# Substitutions in a nanobody against Cas2

Target, the CRISPR-associated endoribonuclease Cas2 from Peptostreptococcaceae: MFVWVIYDIKLNKTRNRVIKQCKKYGLYRVQKSVFFGDIDLKALGSLKVLIRYIIDFKEDSVYVFPMTKKHLDEARFIGLSFDKSLVTGQTESIFF

Starting nanobody: QVKLEESGGGSVQAGGSLRLSCAASGHIPSYSAMGWFRQVPGKEREGVARILPAFGLPWYADSVRDRFTISQDNAKNTVYLQMNSLKLEDTAIYYCTLGDLEKITYDESHLVWGQGTQVTVSS

Folding the sequences together gives this model.
């Protein structure tokens, strides 16, 4: 399933731990505080547990958004942006 | 319900060592984090160390890094805090904590708390 992980994390050390876990689970860093990729449901569950363990509830926030392939195909990335084909394995397209 | 049984603590001279233990019993969540907070009277509680046993992943406050070590015995649902090179500022009440990370973030307002044990470091 496709997911976005979007965060605002105060401490550099905490942020780097979250970044490490997102990369370990195969997500791509598409912007400074944004990860995106294809992840299975069990792995997503583990990533959520790790994020809940790592962050400071009072200072930090992390949003995890699921996205269907249909919504990804309809999405428009404007400007200097991440190439969707790195996640989908598909080349192109008409919506760049 | 989860119940926490704390042991260890007491008095020691500066530079000495102590080991705290905390055993969980009852219905223990599959993704539980366990650890310690400490409180100096008149001050707010602060996180000391925690571990996520399912991943073997420790966390330490900067003030105790390299002096304290958290470890686990999953067969006994027990975690240990080895406190080495103790300083006067380590004197506090130490509270064992447990959080269910499938439901909540590991933060003081949502944890199960032990009774607390006094650690006193003297010169």
């Amino acid at each position: 399933m496709f997911v976005w992980v979007i965060y605002d994390i105060k401490l550099n050390k905490t942020r780097n731990r979250v970044i490490k876990q997102c990369k370990k689970y195969g997500l791509y860093r598409v912007q400074k505080s944004v990860f995106f990729g294809d992840i299975d449901l069990k792995a997503l569950g583990s990533l959520k547990v790790l994020i809940r363990y790592i962050i400071d509830f009072k200072e930090d926030s992390v949003y995890v958004f699921p996205m269907t392939k249909k919504h990804l195909d309809e999405a428009r990335f404007i400007g200097l942006s991440f190439d969707k084909s790195l996640v989908t394995g598909q080349t192109e397209s008409i919506f760049f | 319900q989860v119940k926490l049984e704390e042991s260890g603590g007491g008095s020691v001279q500066a530079g000495g060592s102590l080991r705290l233990s905390c055993a969980a019993s009852g219905h223990i969540p599959s993704y539980s984090a366990m650890g310690w907070f400490r409180q100096v009277p008149g001050k707010e509680r602060e996180g000391v160390a925690r571990i996520l046993p399912a991943f073997g992943l420790p966390w330490y406050a900067d003030s105790v890094r390299d002096r304290f070590t958290i470890s686990q015995d999953n067969a006994k649902n027990t975690v240990y805090l080895q406190m080495n090179s103790l300083k006067l500022e380590d004197t506090a009440i130490y509270y064992c904590t447990l959080g269910d990370l499938e439901k909540i973030t590991y933060d003081e307002s949502h944890l199960v708390w032990g009774q607390g044990t006094q650690v006193t470091v003297s010169s």

The site is a mostly helical patch of Cas2 that includes Val49, Leu50, Arg52 and Tyr53, with Ile55 and Phe57 in the following loop. The nanobody's CDR1 and CDR2 loops meet Val49 and Tyr53, while CDR3 also reaches Arg52 and Phe57. Numbering is sequential along each chain and follows no antibody scheme.

All structures and outcomes here are computed predictions, with no experiment behind them.

## Design 1: I104T

Is the I104T variant predicted to be better than the starting nanobody, worse, or tied?

Result: Better. This CDR3 position only grazes Cas2 Arg52, whether it holds isoleucine or threonine. Neighboring Thr105 gains packing against the target's Ile55, while binder Glu108 loses its salt bridge to Cas2 Lys58. A smaller, more polar side chain may suit the edge of the interface. I104T is carried forward.

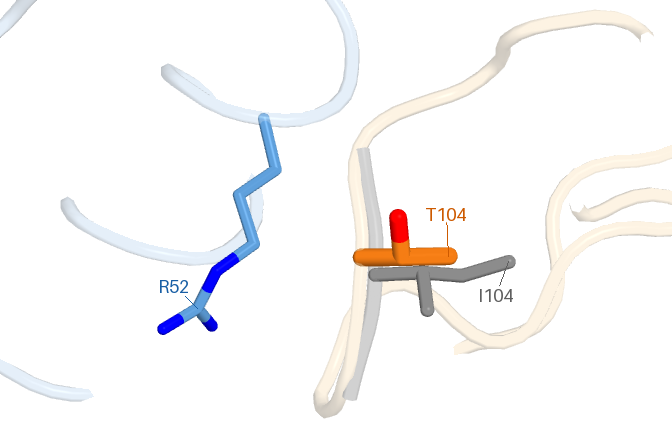
I104T beside Cas2 Arg52, with the old side chain in gray, the new one in orange and the target in blue. Dashes in these pictures mark polar contacts in a single prediction; the text follows the consensus of the predictions, so the two can differ.

## Design 2: R50F

Would R50F be expected to mature the affinity of the best design so far?

Result: No, it sharply erodes predicted affinity. Arg50 in CDR2 holds Cas2 Tyr53 by packing and by hydrogen bonds from both its backbone and its side chain. With phenylalanine, no reliable binding pose emerges, plausibly because the ring cannot replace arginine's hydrogen bond to the target backbone.

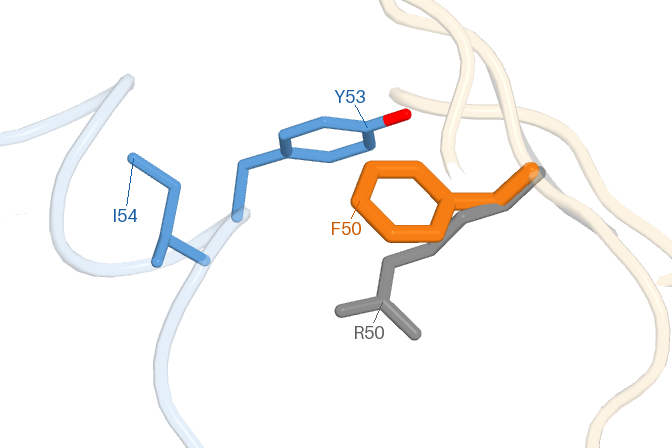
R50F overlaid on the earlier pose, with Cas2 Tyr53 and Ile54.

## Design 3: Y31W and A33Y

Would a variant with Y31W and A33Y outcompete the best design so far?

Result: No, it is predicted to lose by a wide margin. In CDR1, Tyr31 rests on Cas2 Val49 and Ala33 on Cas2 Tyr53. With both enlarged, the nanobody cannot be placed confidently. Crowding is a reasonable guess, though neither substitution is tested alone.

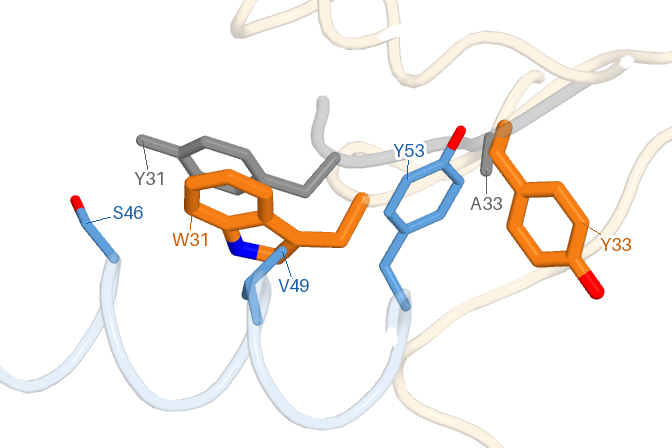
Y31W and A33Y with Cas2 Ser46, Val49 and Tyr53.

## Design 4: R50Y and Y106M

Do R50Y and Y106M reduce predicted binding?

Result: Yes, greatly. Beforehand, Arg50 grips Cas2 Tyr53, and Tyr106 in CDR3 bonds backbone to backbone with Cas2 Arg52. The variant has no dependable pose. Design 2 makes an aromatic ring at position 50 the likelier cause, but the methionine may contribute.

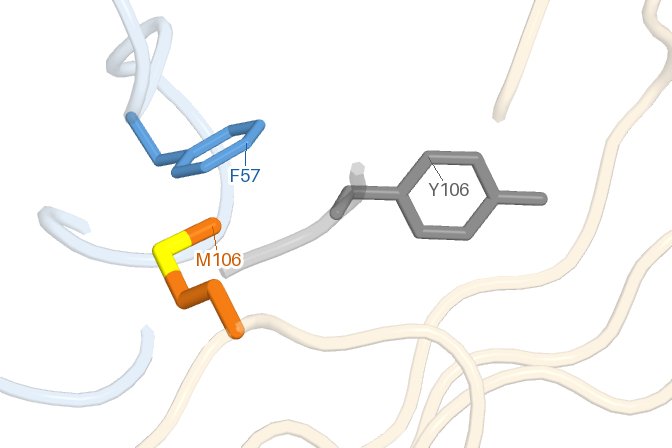
Y106M overlaid on the earlier pose, with Cas2 Phe57.

## Design 5: Y106R and D107F

Which prediction fits Y106R with D107F: better, worse or a tie?

Result: Worse, by far. The substitutions replace Tyr106, whose backbone bonds to Cas2 Arg52, and Asp107, which lies against Cas2 Phe57. No convincing complex is modelled afterward. Adding a positive charge and removing a negative one may disfavor CDR3 near the target's Arg52 and Lys58.

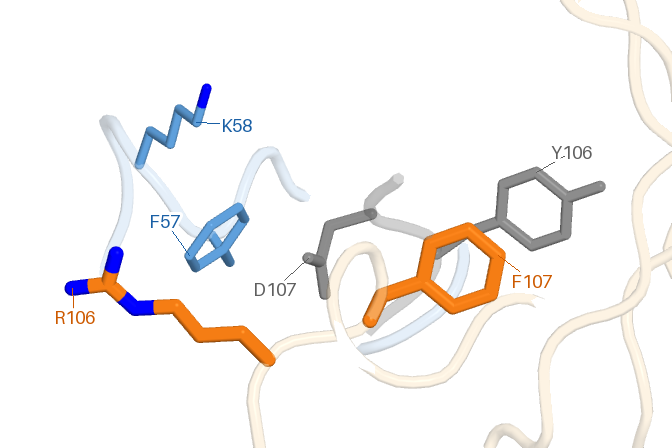
Y106R and D107F overlaid on the earlier pose, with Cas2 Phe57 and Lys58.

## Design 6: D107L and S109P

Would D107L with S109P count as affinity maturation in the prediction?

Result: No, computed affinity falls steeply. Leu107 scarcely reaches Cas2 Phe57, where aspartate packs, and position 109 has no stable target contact in either form. Binder Leu101 and Thr105 stop packing against Cas2 Arg52, and framework Asp62 loses its salt bridge to Cas2 Lys13. Such scattered losses suggest that one or both substitutions reshape CDR3.

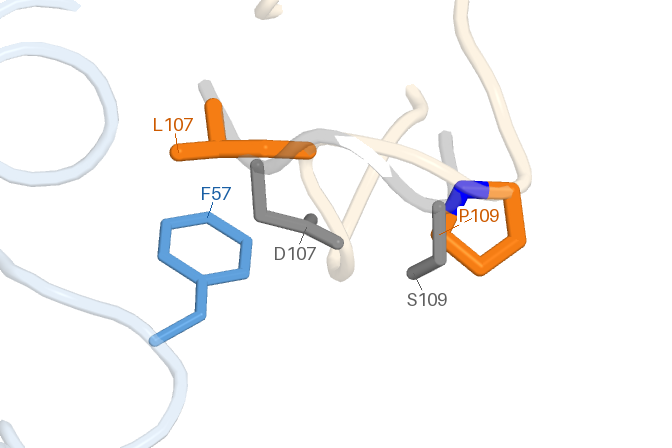
D107L and S109P with Cas2 Phe57.

## Design 7: T104P and T105S

Would a variant with T104P and T105S beat the best design so far to the target?

Result: No, it is expected to lose heavily. Position 104 still skims Cas2 Arg52, but Ser105 gives up threonine's packing on the target's Arg52 and Ile55. Binder Glu102 and Tyr106 lose their backbone hydrogen bonds to Arg52, and Tyr106 replaces Asp107 against Cas2 Phe57. Proline's rigidity, the missing methyl group at 105, or both may shift the loop.

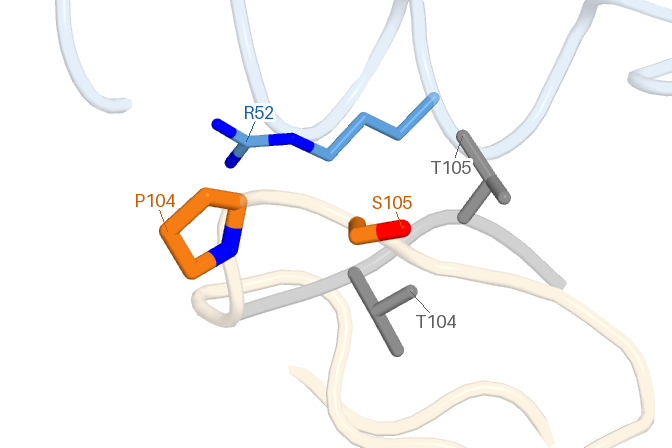
T104P and T105S near Cas2 Arg52, with the old binder overlaid on the new pose.

## Design 8: T105W

Does T105W weaken modelled binding?

Result: Yes, it does. Trp105 covers Cas2 Arg52 and Ile55, as threonine does, and also lies against Cas2 Phe57. However, Arg52 loses its packing with binder Leu101 and its backbone bond with binder Tyr106. The bulky ring may be awkward for CDR3, though the contacts alone do not settle the cause.

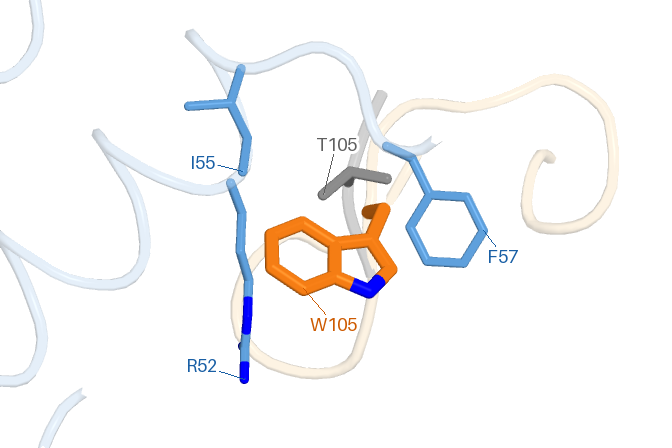
T105W with Cas2 Arg52, Ile55 and Phe57.

## Design 9: R50L and L101F

Is R50L with L101F computed to be better, worse or tied?

Result: Far worse. The nanobody adopts a different pose. Leu50 touches Cas2 Val49, Leu50 and Tyr53 but makes none of arginine's hydrogen bonds. In CDR3, Phe101 meets the target's Gly45, Ser46 and Val49, abandoning leucine's contacts with Arg52 and Tyr53. The new packing apparently cannot make up for the original arrangement.

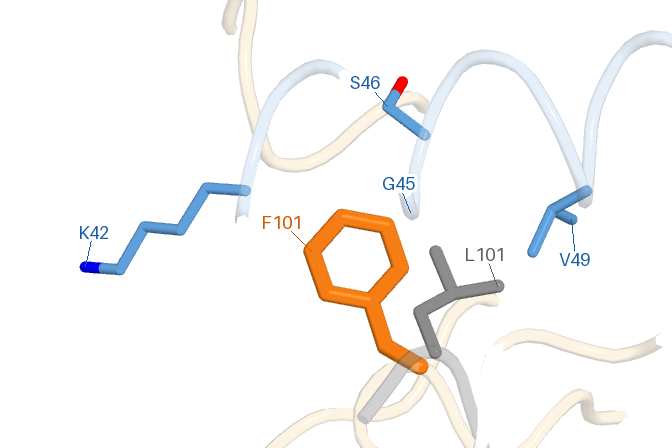
L101F near Cas2 Lys42, Gly45, Ser46 and Val49, with the old binder overlaid on the new pose.

## Design 10: Y31M and W59M

Would Y31M and W59M be expected to mature affinity?

Result: Yes, predicted affinity rises. Met31 keeps tyrosine's contact with Cas2 Val49. In CDR2, Trp59 offers a backbone hydrogen bond to Cas2 Tyr53, whereas Met59 nestles against the target's Arg17, Tyr53 and Ile54. Binder Ile51 and Leu52 also gain backbone bonds to Tyr53. Flexible methionine may let the loop settle closer, but the credit belongs to the pair. Both are carried forward.

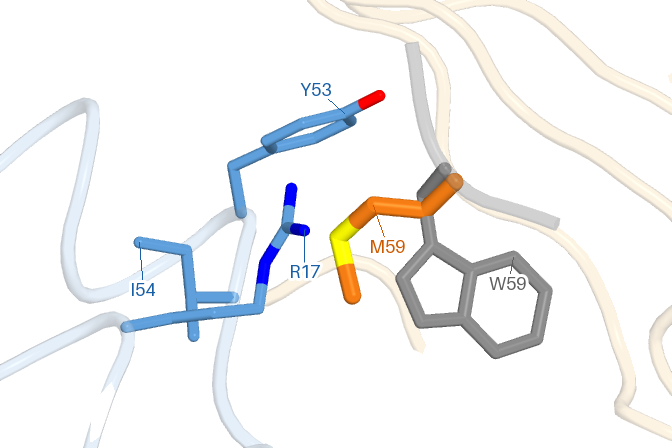
W59M with Cas2 Arg17, Tyr53 and Ile54.

## Design 11: M31Y and T104I

Would a variant with M31Y and T104I outcompete the best design so far?

Result: No, it is predicted to lose. These reversions leave only W59M in place. Position 31 still contacts Cas2 Val49 and position 104 still brushes Cas2 Arg52. Yet binder Glu102 and Tyr106 lose their backbone bonds to Arg52, and Thr105 leaves Cas2 Ile55. At least one of Met31 and Thr104 therefore seems to help, perhaps indirectly.

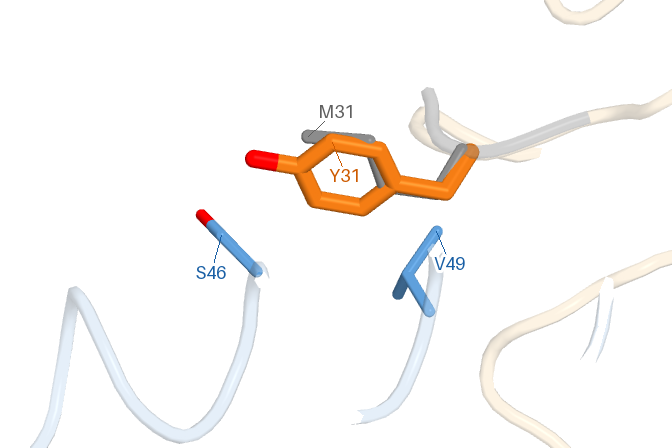
M31Y with Cas2 Ser46 and Val49.

## Design 12: L52Y and L57M

Do L52Y and L57M reduce computed binding?

Result: Yes, severely. Both CDR2 leucines press against Cas2 Tyr53 and bond to it through their backbones, and Leu52 also touches Cas2 Val49. The variant yields no trustworthy pose. The space around Tyr53 may be too snug for the new shapes, though either substitution could be responsible.

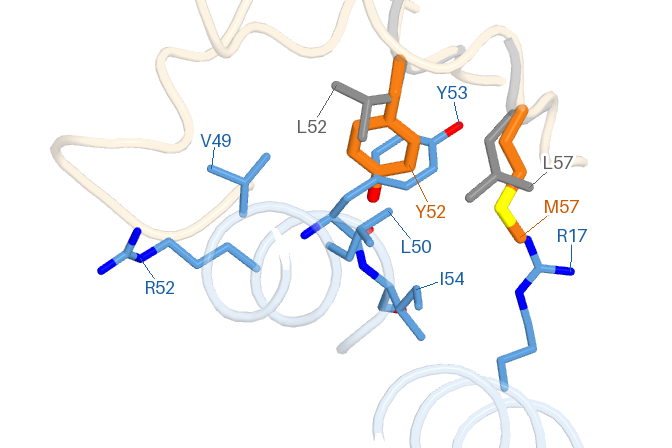
L52Y and L57M overlaid on the earlier pose, with Cas2 residues including Val49, Arg52 and Tyr53.

## Design 13: L52A

Which prediction fits L52A: better, worse or a tie?

Result: Worse. Alanine keeps the backbone bond and packing with Cas2 Tyr53 but no longer reaches Cas2 Val49, which binder Phe55 now touches. The target's Arg52 also loses packing from Leu101 and a backbone bond from Glu102 in CDR3. Leucine's length probably helps by spanning Val49 and Tyr53, one helical turn apart.

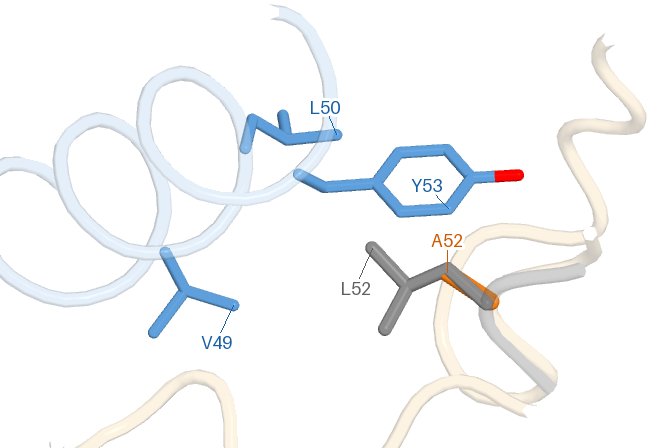
L52A with Cas2 Val49, Leu50 and Tyr53.

## Design 14: L111F

Would L111F be predicted to mature affinity?

Result: No, modelled affinity declines. Neither side chain at this CDR3 position makes lasting contact with Cas2. Binder Glu108 regains its salt bridge to Cas2 Lys58, but binder Leu52, Phe55 and Glu102 lose contacts with the target's Val49, Ser46 and Arg52, respectively. The effect appears indirect, possibly through the loop's internal packing.

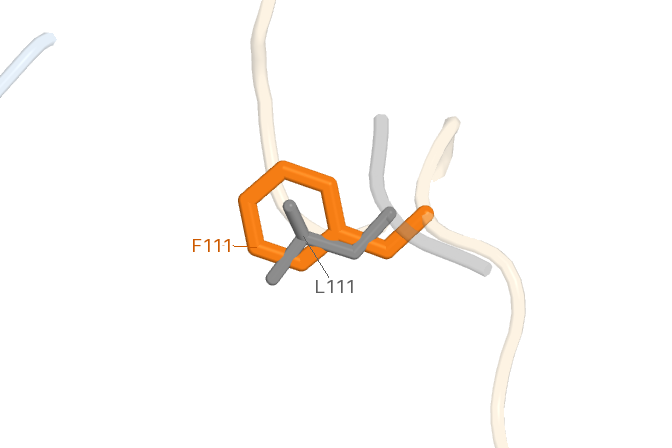
L111F, with no Cas2 residue close enough to be drawn.

## Design 15: P58W and T104W

Would a variant with P58W and T104W win the target from the best design so far?

Result: No, it is predicted to fall far behind. Pro58 in CDR2 makes only glancing contact with Cas2 Tyr53, as Thr104 does with Cas2 Arg52. With two tryptophans, the pose becomes uncertain. Light contact may not mean there is room for a large ring.

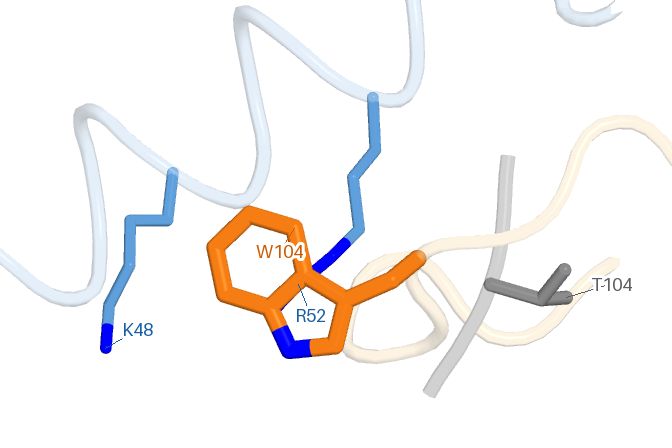
T104W overlaid on the earlier pose, with Cas2 Lys48 and Arg52.

## Design 16: G99V and T105N

Do G99V and T105N reduce predicted binding?

Result: No, they increase it. Position 99 in CDR3 has no persistent target contact before or after. Asn105 retains Cas2 Phe57 but drops threonine's contacts with the target's Arg52 and Ile55. Arg52 also loses binder Leu101's packing and Tyr106's backbone bond, just as in design 8, so the contacts do not explain the gain. Valine may stiffen the loop, but its effect is not isolated. Both substitutions are carried forward.

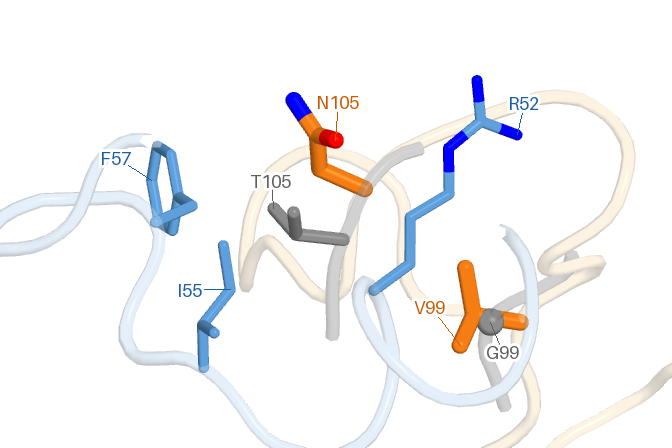
G99V and T105N with Cas2 Arg52, Ile55 and Phe57.

## Design 17: I51Y and T104E

Is I51Y with T104E predicted to be better, worse or tied?

Result: Worse. Glu104 turns a faint contact into salt bridges with Cas2 Lys48 and Arg52, and binder Leu101, Lys103 and Tyr106 gain contacts too. Against that, Tyr51 lacks isoleucine's backbone bond to Cas2 Tyr53, and binder Leu52, Glu102 and Asn105 lose their holds on the target's Val49, Arg52 and Phe57. The charge pairing seems insufficient to offset these losses.

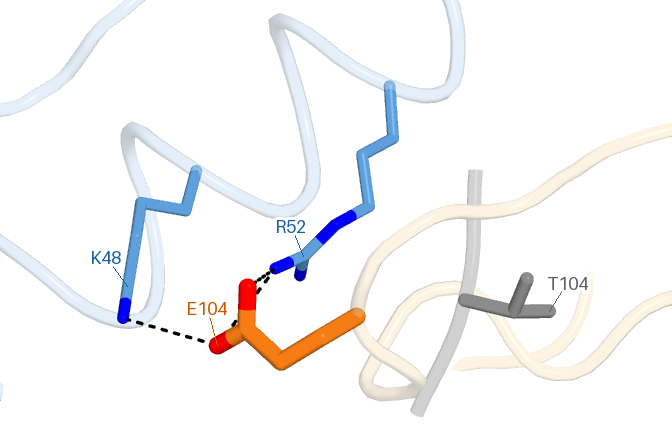
T104E near Cas2 Lys48 and Arg52, with the old binder overlaid on the new pose.

## Design 18: P58R and L101G

Would P58R with L101G be expected to mature affinity?

Result: No, predicted affinity drops sharply. Pro58 hardly meets the target, but Leu101 lies across Cas2 Val49 and Tyr53 and bonds through its backbone to Cas2 Arg52. The variant has no well-defined pose. Glycine removes the hydrophobic side chain and may loosen CDR3, although the added arginine could also matter.

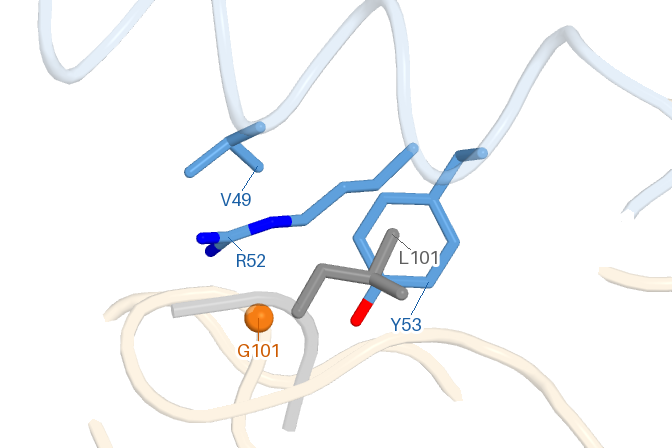
L101G with Cas2 Val49, Arg52 and Tyr53.

## Design 19: R50G

Would the R50G variant outcompete the best design so far?

Result: No, it is expected to lose badly. Glycine removes the side chain that packs against Cas2 Tyr53 and bonds to its backbone, and no credible pose remains. Since phenylalanine also fails here, arginine's combination of reach and hydrogen bonding probably matters more than bulk.

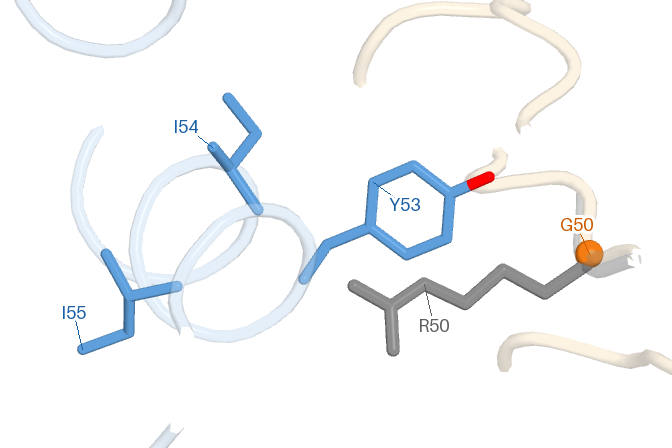
R50G overlaid on the earlier pose, with Cas2 Tyr53, Ile54 and Ile55.

## The best design: Y31M, W59M, G99V, I104T and T105N

Design 16 is the best overall, with a confidently modelled interface and a far better predicted result than the starting nanobody.

Its sequence: QVKLEESGGGSVQAGGSLRLSCAASGHIPSMSAMGWFRQVPGKEREGVARILPAFGLPMYADSVRDRFTISQDNAKNTVYLQMNSLKLEDTAIYYCTLVDLEKTNYDESHLVWGQGTQVTVSS

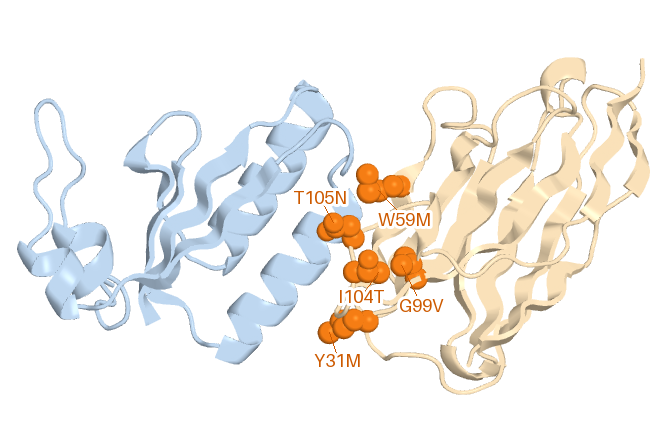
The final complex, with Cas2 in pale blue, the nanobody in pale orange and the side chains that differ from the start as orange spheres.

## What Cas2 wants from a binder

The predictions favor a binder that surrounds Cas2 Tyr53. The clearest requirement is arginine at binder position 50. Around it, they favor small Ala33, aliphatic Leu52, Leu57 and Leu101, and backbone hydrogen bonds from CDR2. Binder Leu52 and Leu101 also cover Cas2 Val49, and flexible methionines at 31 and 59 do well as a pair.

In CDR3, the favored design holds Cas2 Arg52 through the backbones of Leu101 and Glu102, and Cas2 Phe57 through Asn105 and Asp107. Modest polar side chains suit positions 104 and 105, with Asn105 tested only alongside Val99.

The predictions disfavor replacing Arg50, shortening Leu52 and introducing aromatic rings: every design that adds one loses, even at position 111, outside the contact surface. New prolines or glycine in CDR3 also fare poorly, though only in paired substitutions. Overall, they favor preserving the fit around Cas2 Tyr53 over adding contacts at the rim.